The target is a UPF0033 domain-containing protein, or possibly one domain of it: MAEQKVDVKGETCPVPLVEARKALRKAAPGDIVEIEGTHPASKKEIPMAVEALGLELVDIQEKNGVWTIKIRK

The starting binder is a nanobody (VHH), numbered sequentially along its chain: DVQLVESGGGLVQPGGSLRLSCAASGDTSNIDIIGWYRQAPGKQRELVATILDGGYPAYADSVKGRFTISRDNAKNTVYLQMNSLRPEDTAVYYCNADEDSEEDEDIEYWGQGTLVTVSS

The two are predicted to dock like this:
């Protein structure tokens, strides 16, 4: 299993979601895609999109205004 | 290959509405991201709305609550309903589709654009 990190700090909706989807496109089944960003609306939006795609939300955290979301393909 | 054709642009007064259409033809089975971009004169192209292959829509803050993206899979068409239009929405609007390619690059398709002018 591989892990891919996507940095979208400073980006606003819907760019973080689009970048996450692009990374998920390249991931193999079972891989982890980790998205790191700062836009509050995207932190709420990405988990909903993950559910709509039928993928697993592994973890969501925030520290010092930087959130991290891990998605399993 | 995929071809995208936009339509629905025009001249509209502030506060008005327009619906843009993006009709896709060709093999769309691997399209996972469809979006609407806009570019005003002298500015960079910006993503304003997107819809994922799971049907989830997302919007730029500047258009949230005013624009709605939707998809009709039977017609292979994506719509952008634009309400409460403002002069700053004036731009050429482009439809964009991203294709899942396992080769060396993501493949993007672009339409030729449709002009939206919001002016009294």
């Amino acid at each position: 299993m591989a892990e891919q990190k996507v940095d979208v700090k400073g980006e606003t909706c819907p760019v973080p979601l689009v970048e996450a989807r692009k990374a998920l496109r390249k991931a193999a089944p079972g891989d982890i895609v980790e998205i790191e960003g700062t836009h509050p609306a995207s932190k709420k939006e990405i988990p909903m999109a993950v559910e709509a795609l039928g993928l697993e939300l592994v973890d969501i955290q925030e520290k010092n205004g930087v959130w991290t979301i891990k998605i399993r393909k | 290959d995929v071809q995208l054709v936009e339509s629905g642009g025009g001249l509209v007064q502030p506060g008005g509405s327009l619906r843009l259409s993006c009709a896709a033809s060709g093999d769309t089975s691997n399209i996972d991201i469809i979006g609407w971009y806009r570019q005003a004169p002298g500015k960079q192209r910006e993503l304003v709305a997107t819809i994922l292959d799971g049907g989830y829509p997302a919007y730029a803050d500047s258009v949230k609550g005013r624009f709605t993206i939707s998809r009709d899979n039977a017609k292979n068409t994506v719509y952008l309903q634009m309400n409460s239009l403002r002069p700053e929405d004036t731009a050429v609007y482009y439809c964009n589709a991203d294709e899942d390619s396992e080769e060396d690059e993501d493949i993007e398709y672009w339409g030729q654009g449709t002009l939206v002018t919001v002016s009294s």

The site on the target combines a nonpolar patch (Pro14, Leu17, Val18, Met48, Ala49, Ala52, Leu53) with a basic helical face (Arg21, Lys22, Arg25, Lys26). The binder initially meets the patch mainly with CDR2 and its neighboring framework, and the basic face with aspartates from all three CDR loops. Every structure and binding outcome described here is computed rather than measured.

## Round 1: I31V/D104E

Neither Ile31 in CDR1 nor Asp104 in CDR3 has a steady contact with the target. According to the prediction, I31V/D104E makes the binder no better or worse at holding it, and the starting design stays. Val31 remains out of contact, while Glu104 only grazes target Lys26. Conservative swaps at the margin probably have little to disturb.

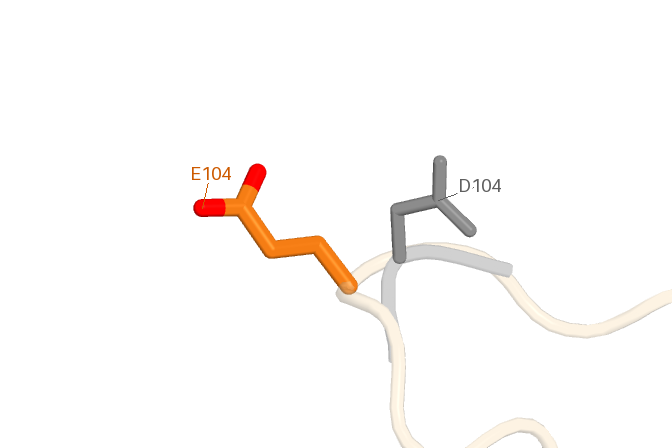
D104E, with the old side chain gray and the new one orange; target residues, blue in these close-ups, are too distant to appear here. These views use one predicted model apiece and draw its polar contacts as dashes; only those that persist from model to model count as bonds in the text.

## Round 2: D32S/S101P

Binder Asp32 lies against target Arg21 and forms salt bridges with it and Arg25; Ser101 in CDR3 brushes target Lys26. For the D32S/S101P variant, the modelled interface binds worse. Pro101 rests against target Arg25 and Lys26, but Ser32 loses both bridges, and binder Asp100 and Asp106 lose interactions with Arg25. The new packing apparently cannot replace the lost charge pairing.

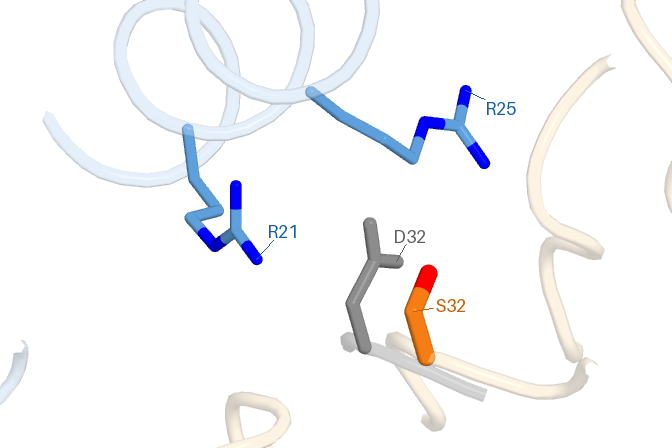
D32S beside target Arg21 and Arg25.

## Round 3: D32E/L52Y

Binder Asp32 bridges the two target arginines, and Leu52 in CDR2 sits against target Leu17 and Arg21. In silico, D32E/L52Y has far lower affinity than the best design so far. No reliable pose emerges. A longer acid might misplace the charge, or a tyrosine ring might crowd the patch, but neither explanation can be checked.

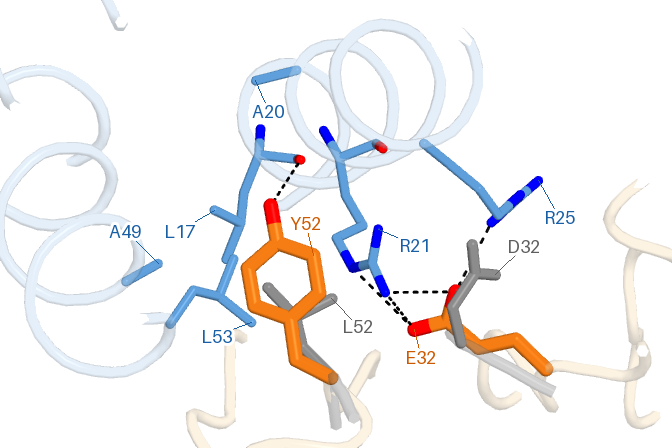
L52Y/D32E with target Leu17, Arg21, Arg25 and Leu53.

## Round 4: L52I/P57L

Both swaps fall in CDR2, where Leu52 contacts target Leu17 and Arg21, and Pro57 skims target Glu45. One would expect L52I/P57L to bind about as tightly as the best design so far, which is retained. Ile52 keeps both partners, and Leu57 has none. Binder Asp53 gains packing against target Arg21 and Leu53, while binder Tyr56 loses target Glu45 and Met48, so gains and losses may cancel.

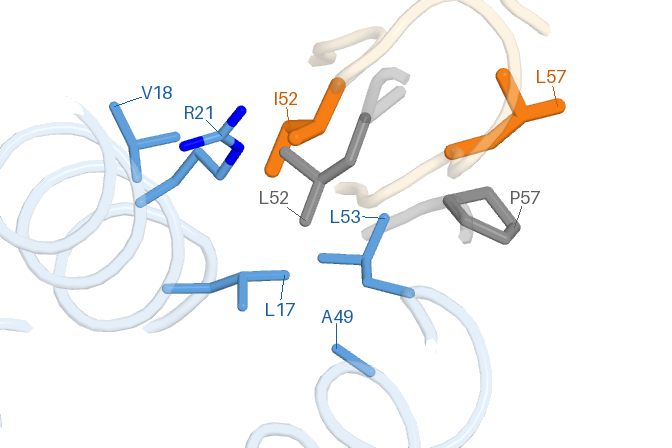
L52I/P57L near target Leu17, Val18, Arg21 and Leu53.

## Round 5: Y56T/D98R

Tyr56 in CDR2 spreads across target Leu17, Glu45, Met48, Ala49 and Ala52. Asp98 in CDR3 pairs with target Lys22 and Arg25. Predicted binding is greatly diminished by Y56T/D98R, and the model cannot place the binder with confidence. Threonine is probably too small to cover the patch, and arginine brings positive charge to a positive face; either could be responsible.

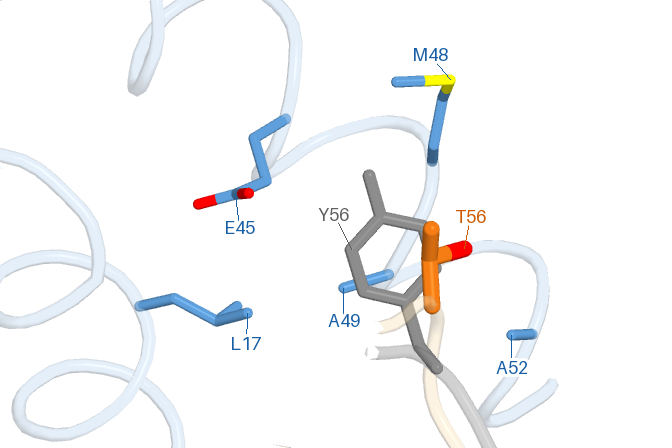
Y56T, overlaid on the earlier pose, with target Leu17, Glu45, Met48, Ala49 and Ala52.

## Round 6: L52S/D100I

Binder Leu52 leans on target Leu17 and Arg21, and Asp100 in CDR3 leans on target Arg25. The computation classes L52S/D100I as affinity-reducing. The pose is uncertain, leaving no contacts to interpret. A small polar serine plausibly gives up the nonpolar cover that leucine and isoleucine provide, although D100I may also contribute.

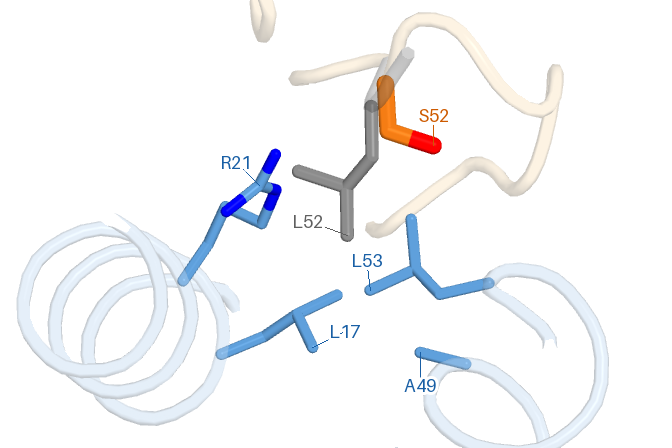
L52S, overlaid on the earlier pose, with target Leu17, Arg21, Ala49 and Leu53.

## Round 7: I33F/E99D

Ile33 in CDR1 nestles against target Val18 and Arg21, while Glu99 in CDR3 just reaches target Arg25. According to the prediction, I33F/E99D makes the binder worse at holding the target. Neither new residue keeps a steady contact. Binder Asp32 also loses its packing on target Arg21, Asp61 its hydrogen bond to target His39, and Asp98 its bridge to target Lys22. Such scattered losses suggest that the ring does not fit and shifts the binder.

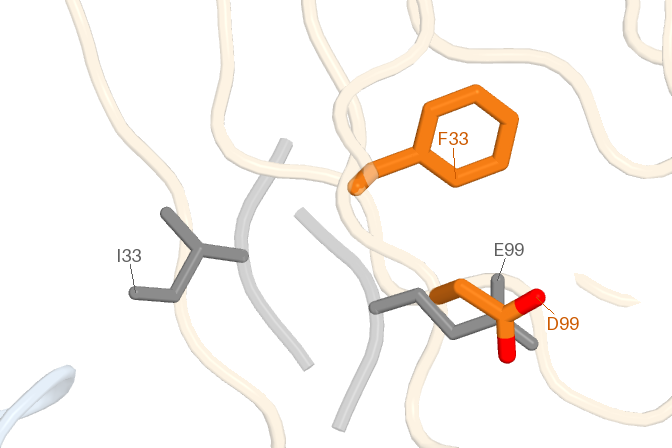
I33F/E99D, with the old binder overlaid on the new pose and no target residue close enough to draw.

## Round 8: I33T/D53A

Binder Ile33 contacts target Val18 and Arg21, and Asp53 in CDR2 forms a salt bridge with that same arginine. For I33T/D53A, the computed interface binds worse. Thr33 and Ala53 make only glancing contact, and other interactions with target Pro14, Arg21 and Lys22 disappear. With the previous round, this hints that position 33 prefers a medium-sized nonpolar side chain, though the missing bridge could also explain the decline.

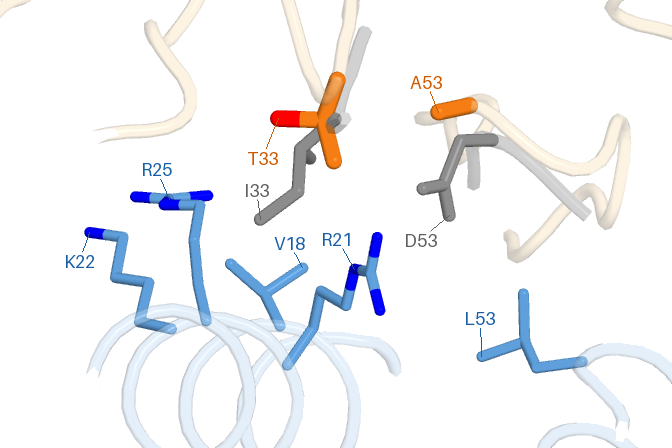
I33T/D53A with target Val18, Arg21, Arg25 and Leu53.

## Round 9: Y56F/Y59R

In CDR2, Tyr56 covers the target patch around Leu17 and Met48, and Tyr59 lightly touches target Cys13, Pro14 and Glu45. In silico, affinity improves with Y56F/Y59R, which becomes the best design so far. Phe56 keeps all of the tyrosine's partners, and Arg59 only brushes target Cys13 and Pro14. Shedding a hydroxyl may suit this largely nonpolar surface, but the contacts do not explain the gain or assign it to either swap.

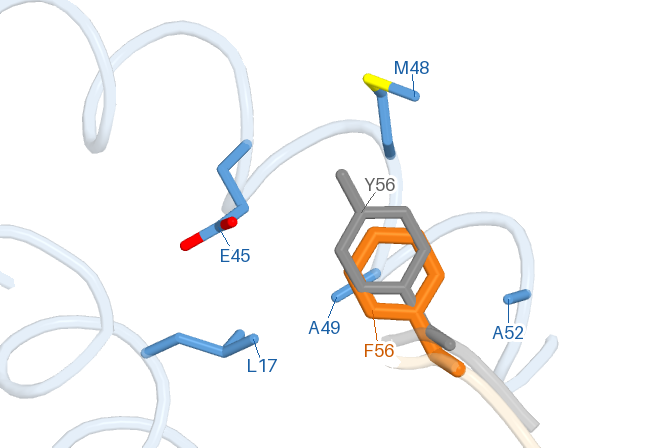
Y56F against target Leu17, Glu45, Met48, Ala49 and Ala52.

## Round 10: E99Q/D106Y

In CDR3, Glu99 grazes target Arg25, and Asp106 forms salt bridges with target Arg25 and Lys26. One would expect E99Q/D106Y to bind more weakly than the best design so far. Gln99 has no steady partner, and Tyr106 merely lies against the arginine. Removing these acids probably weakens attraction to the basic helix.

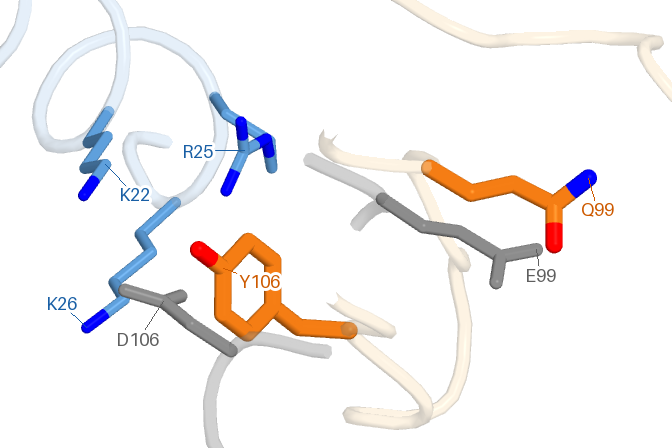
D106Y/E99Q near target Lys22, Arg25 and Lys26.

## Round 11: D98N/D100G

Binder Asp98 bridges target Lys22 and Arg25, and Asp100 rests on Arg25. Modelled binding is enhanced by D98N/D100G, and both swaps are carried forward. Asn98 and Gly100 hardly touch the target, but binder Asp104 gains a backbone hydrogen bond with target Lys26, and binder Glu108 pairs with target Lys22. A flexible glycine and less crowding of negative charge may let this very acidic loop settle more favorably.

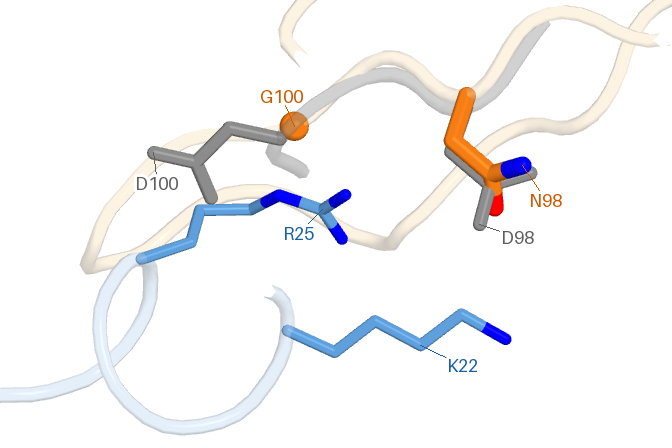
D98N/D100G beside target Lys22 and Arg25.

## Round 12: L52I/G55K

Binder Leu52 contacts target Leu17 and Arg21, while Gly55, also in CDR2, has no steady partner. The computation classes L52I/G55K as affinity-enhancing, making it the best design so far. Binder Ile52, Asp53 and Lys55 all now pack against target Leu53, and framework Leu47 reaches target Val18, although the bridge from binder Glu108 is lost. Wider nonpolar coverage, including by lysine's hydrocarbon stem, is a likely reason. L52I brought no net gain alongside P57L, which points toward Lys55 without isolating it.

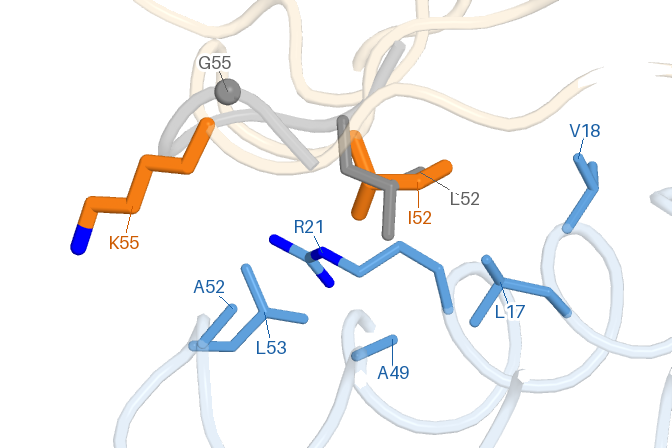
L52I/G55K with target Leu17, Arg21, Ala52 and Leu53.

## Round 13: F56Y/D106E

Binder Phe56 now covers target Leu17, Glu45, Met48 and Ala49; Asp106 packs against and bridges target Arg25 and Lys26. According to the prediction, F56Y/D106E makes the binder far worse at holding the target. Tyr56 trades target Met48 for Ala52, and Glu106 bridges target Lys22 and Arg25. Binder Ser101 and Glu102 lose backbone hydrogen bonds that they have acquired with target Lys26 and Arg25. The longer acid may displace CDR3 despite preserving its charge, and the restored hydroxyl may add to the cost.

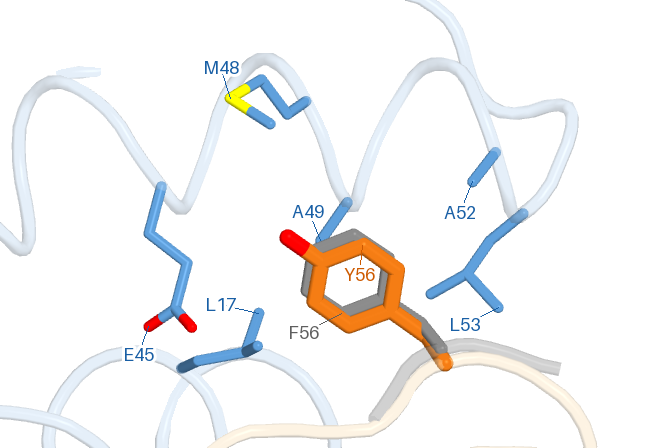
F56Y with target Leu17, Glu45, Met48, Ala49 and Ala52.

## Round 14: N98D/G100D

These swaps restore the original aspartates where binder Asn98 skims target Lys22 and Arg25, and Gly100 skims Arg25. For N98D/G100D, the predicted interface binds worse. Asp98 regains a bridge to the arginine and Asp100 packs against it, but binder Ser101 and Glu102 lose their backbone hydrogen bonds to the target. As in round 11, the fit of the loop seems to outweigh an extra salt bridge.

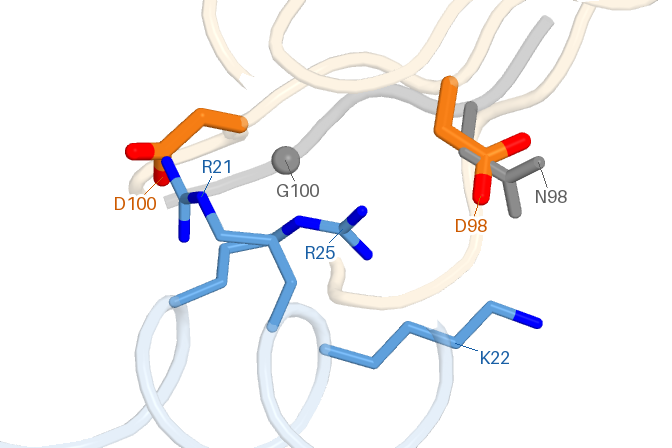
N98D/G100D near target Arg21, Lys22 and Arg25.

## Round 15: E99Y/D106Q

Binder Glu99 lies at the fringe of target Arg25, while Asp106 engages both Arg25 and Lys26. In silico, the affinity of E99Y/D106Q falls far below that of the best design so far. Tyr99 only grazes target Val18, and Gln106 grazes target Val15, Glu19 and Lys22. Binder Lys55, Ala58 and Ser101 also lose contacts, suggesting that the binder slips without these acids.

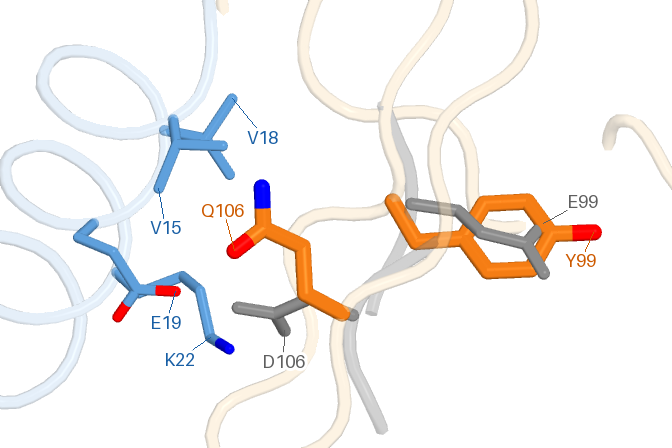
D106Q/E99Y, with the old binder overlaid on the new pose, near target Val15, Val18, Glu19 and Lys22.

## Round 16: D53A/S101R

Binder Asp53 bridges target Arg21 and packs against it and target Leu53; Ser101 makes a backbone hydrogen bond with target Lys26. One would expect D53A/S101R to bind far more weakly than the best design so far. Arg101 keeps that bond, but Ala53 barely reaches either partner. New contacts with target Val18 and Arg25 come with losses for binder Asp32, Ile52 and Glu102. Removing an acid and adding a base both plausibly work against this positive surface.

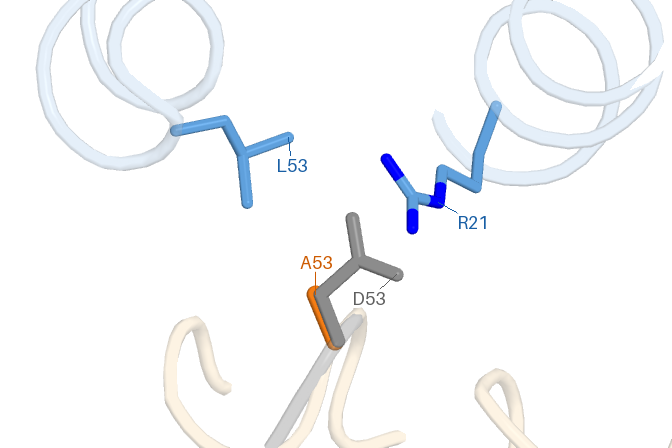
D53A beside target Arg21 and Leu53.

## Round 17: E102A/D106W

Binder Glu102 makes a backbone-to-backbone hydrogen bond with target Arg25 and lies along target Lys26, Ala27 and Ala28. Binder Asp106 bridges Arg25 and Lys26. Computed binding is diminished by E102A/D106W. Trp106 spreads over target Val18, Arg21, Lys22 and Arg25, but Ala102 loses contact, and binder Ser101 and Asp104 lose their bonds to Lys26. Broad aromatic packing seems a poor substitute for that polar network.

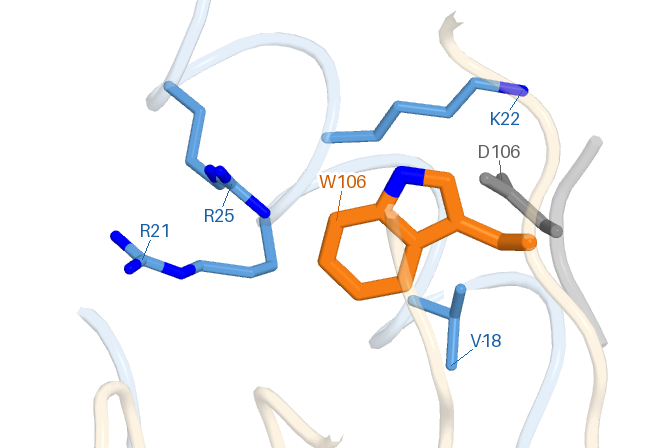
D106W, with the old binder overlaid on the new pose, against target Val18, Arg21, Lys22 and Arg25.

## What the target asks of a binder

The best design overall comes from round 12 and carries L52I/G55K/Y56F/Y59R/D98N/D100G. It is predicted to bind far better than the start, with a confidently modelled interface: DVQLVESGGGLVQPGGSLRLSCAASGDTSNIDIIGWYRQAPGKQRELVATIIDGKFPARADSVKGRFTISRDNAKNTVYLQMNSLRPEDTAVYYCNANEGSEEDEDIEYWGQGTLVTVSS

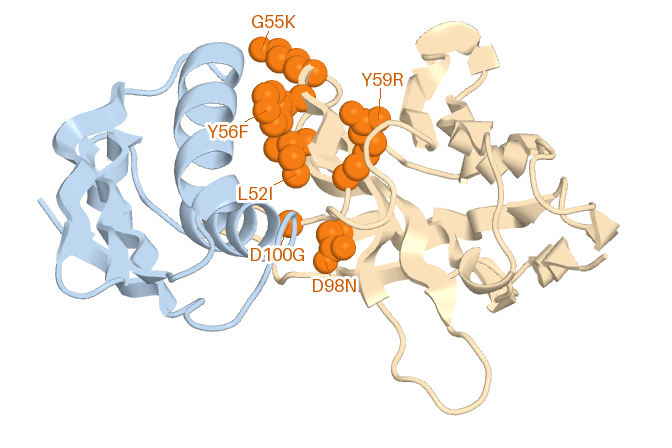
The final complex, with the target pale blue, the binder pale orange and the changed side chains as orange spheres.

Because the swaps come in pairs, preferences at single positions remain inferences. Over the target's nonpolar patch, the predictions favor aliphatic side chains at binder positions 33 and 52, phenylalanine at 56, and lysine at 55 reaching target Leu53. Binder Leu47, Thr50 and Ala58 cover target Pro14, and Asp61 bonds to target His39.

Along the basic helix, they favor short acids at binder positions 32, 53 and 106, paired with target Arg21, Arg25 and Lys26. Neutral Asn98 and Gly100 appear to let binder Ser101, Glu102 and Asp104 make backbone hydrogen bonds at the helix end, so more negative charge is not always better.

The predictions disfavor rings or small polar residues at binder positions 33 and 52, a small residue at 56, arginines facing the basic helix, and replacing the key aspartates, even with glutamate.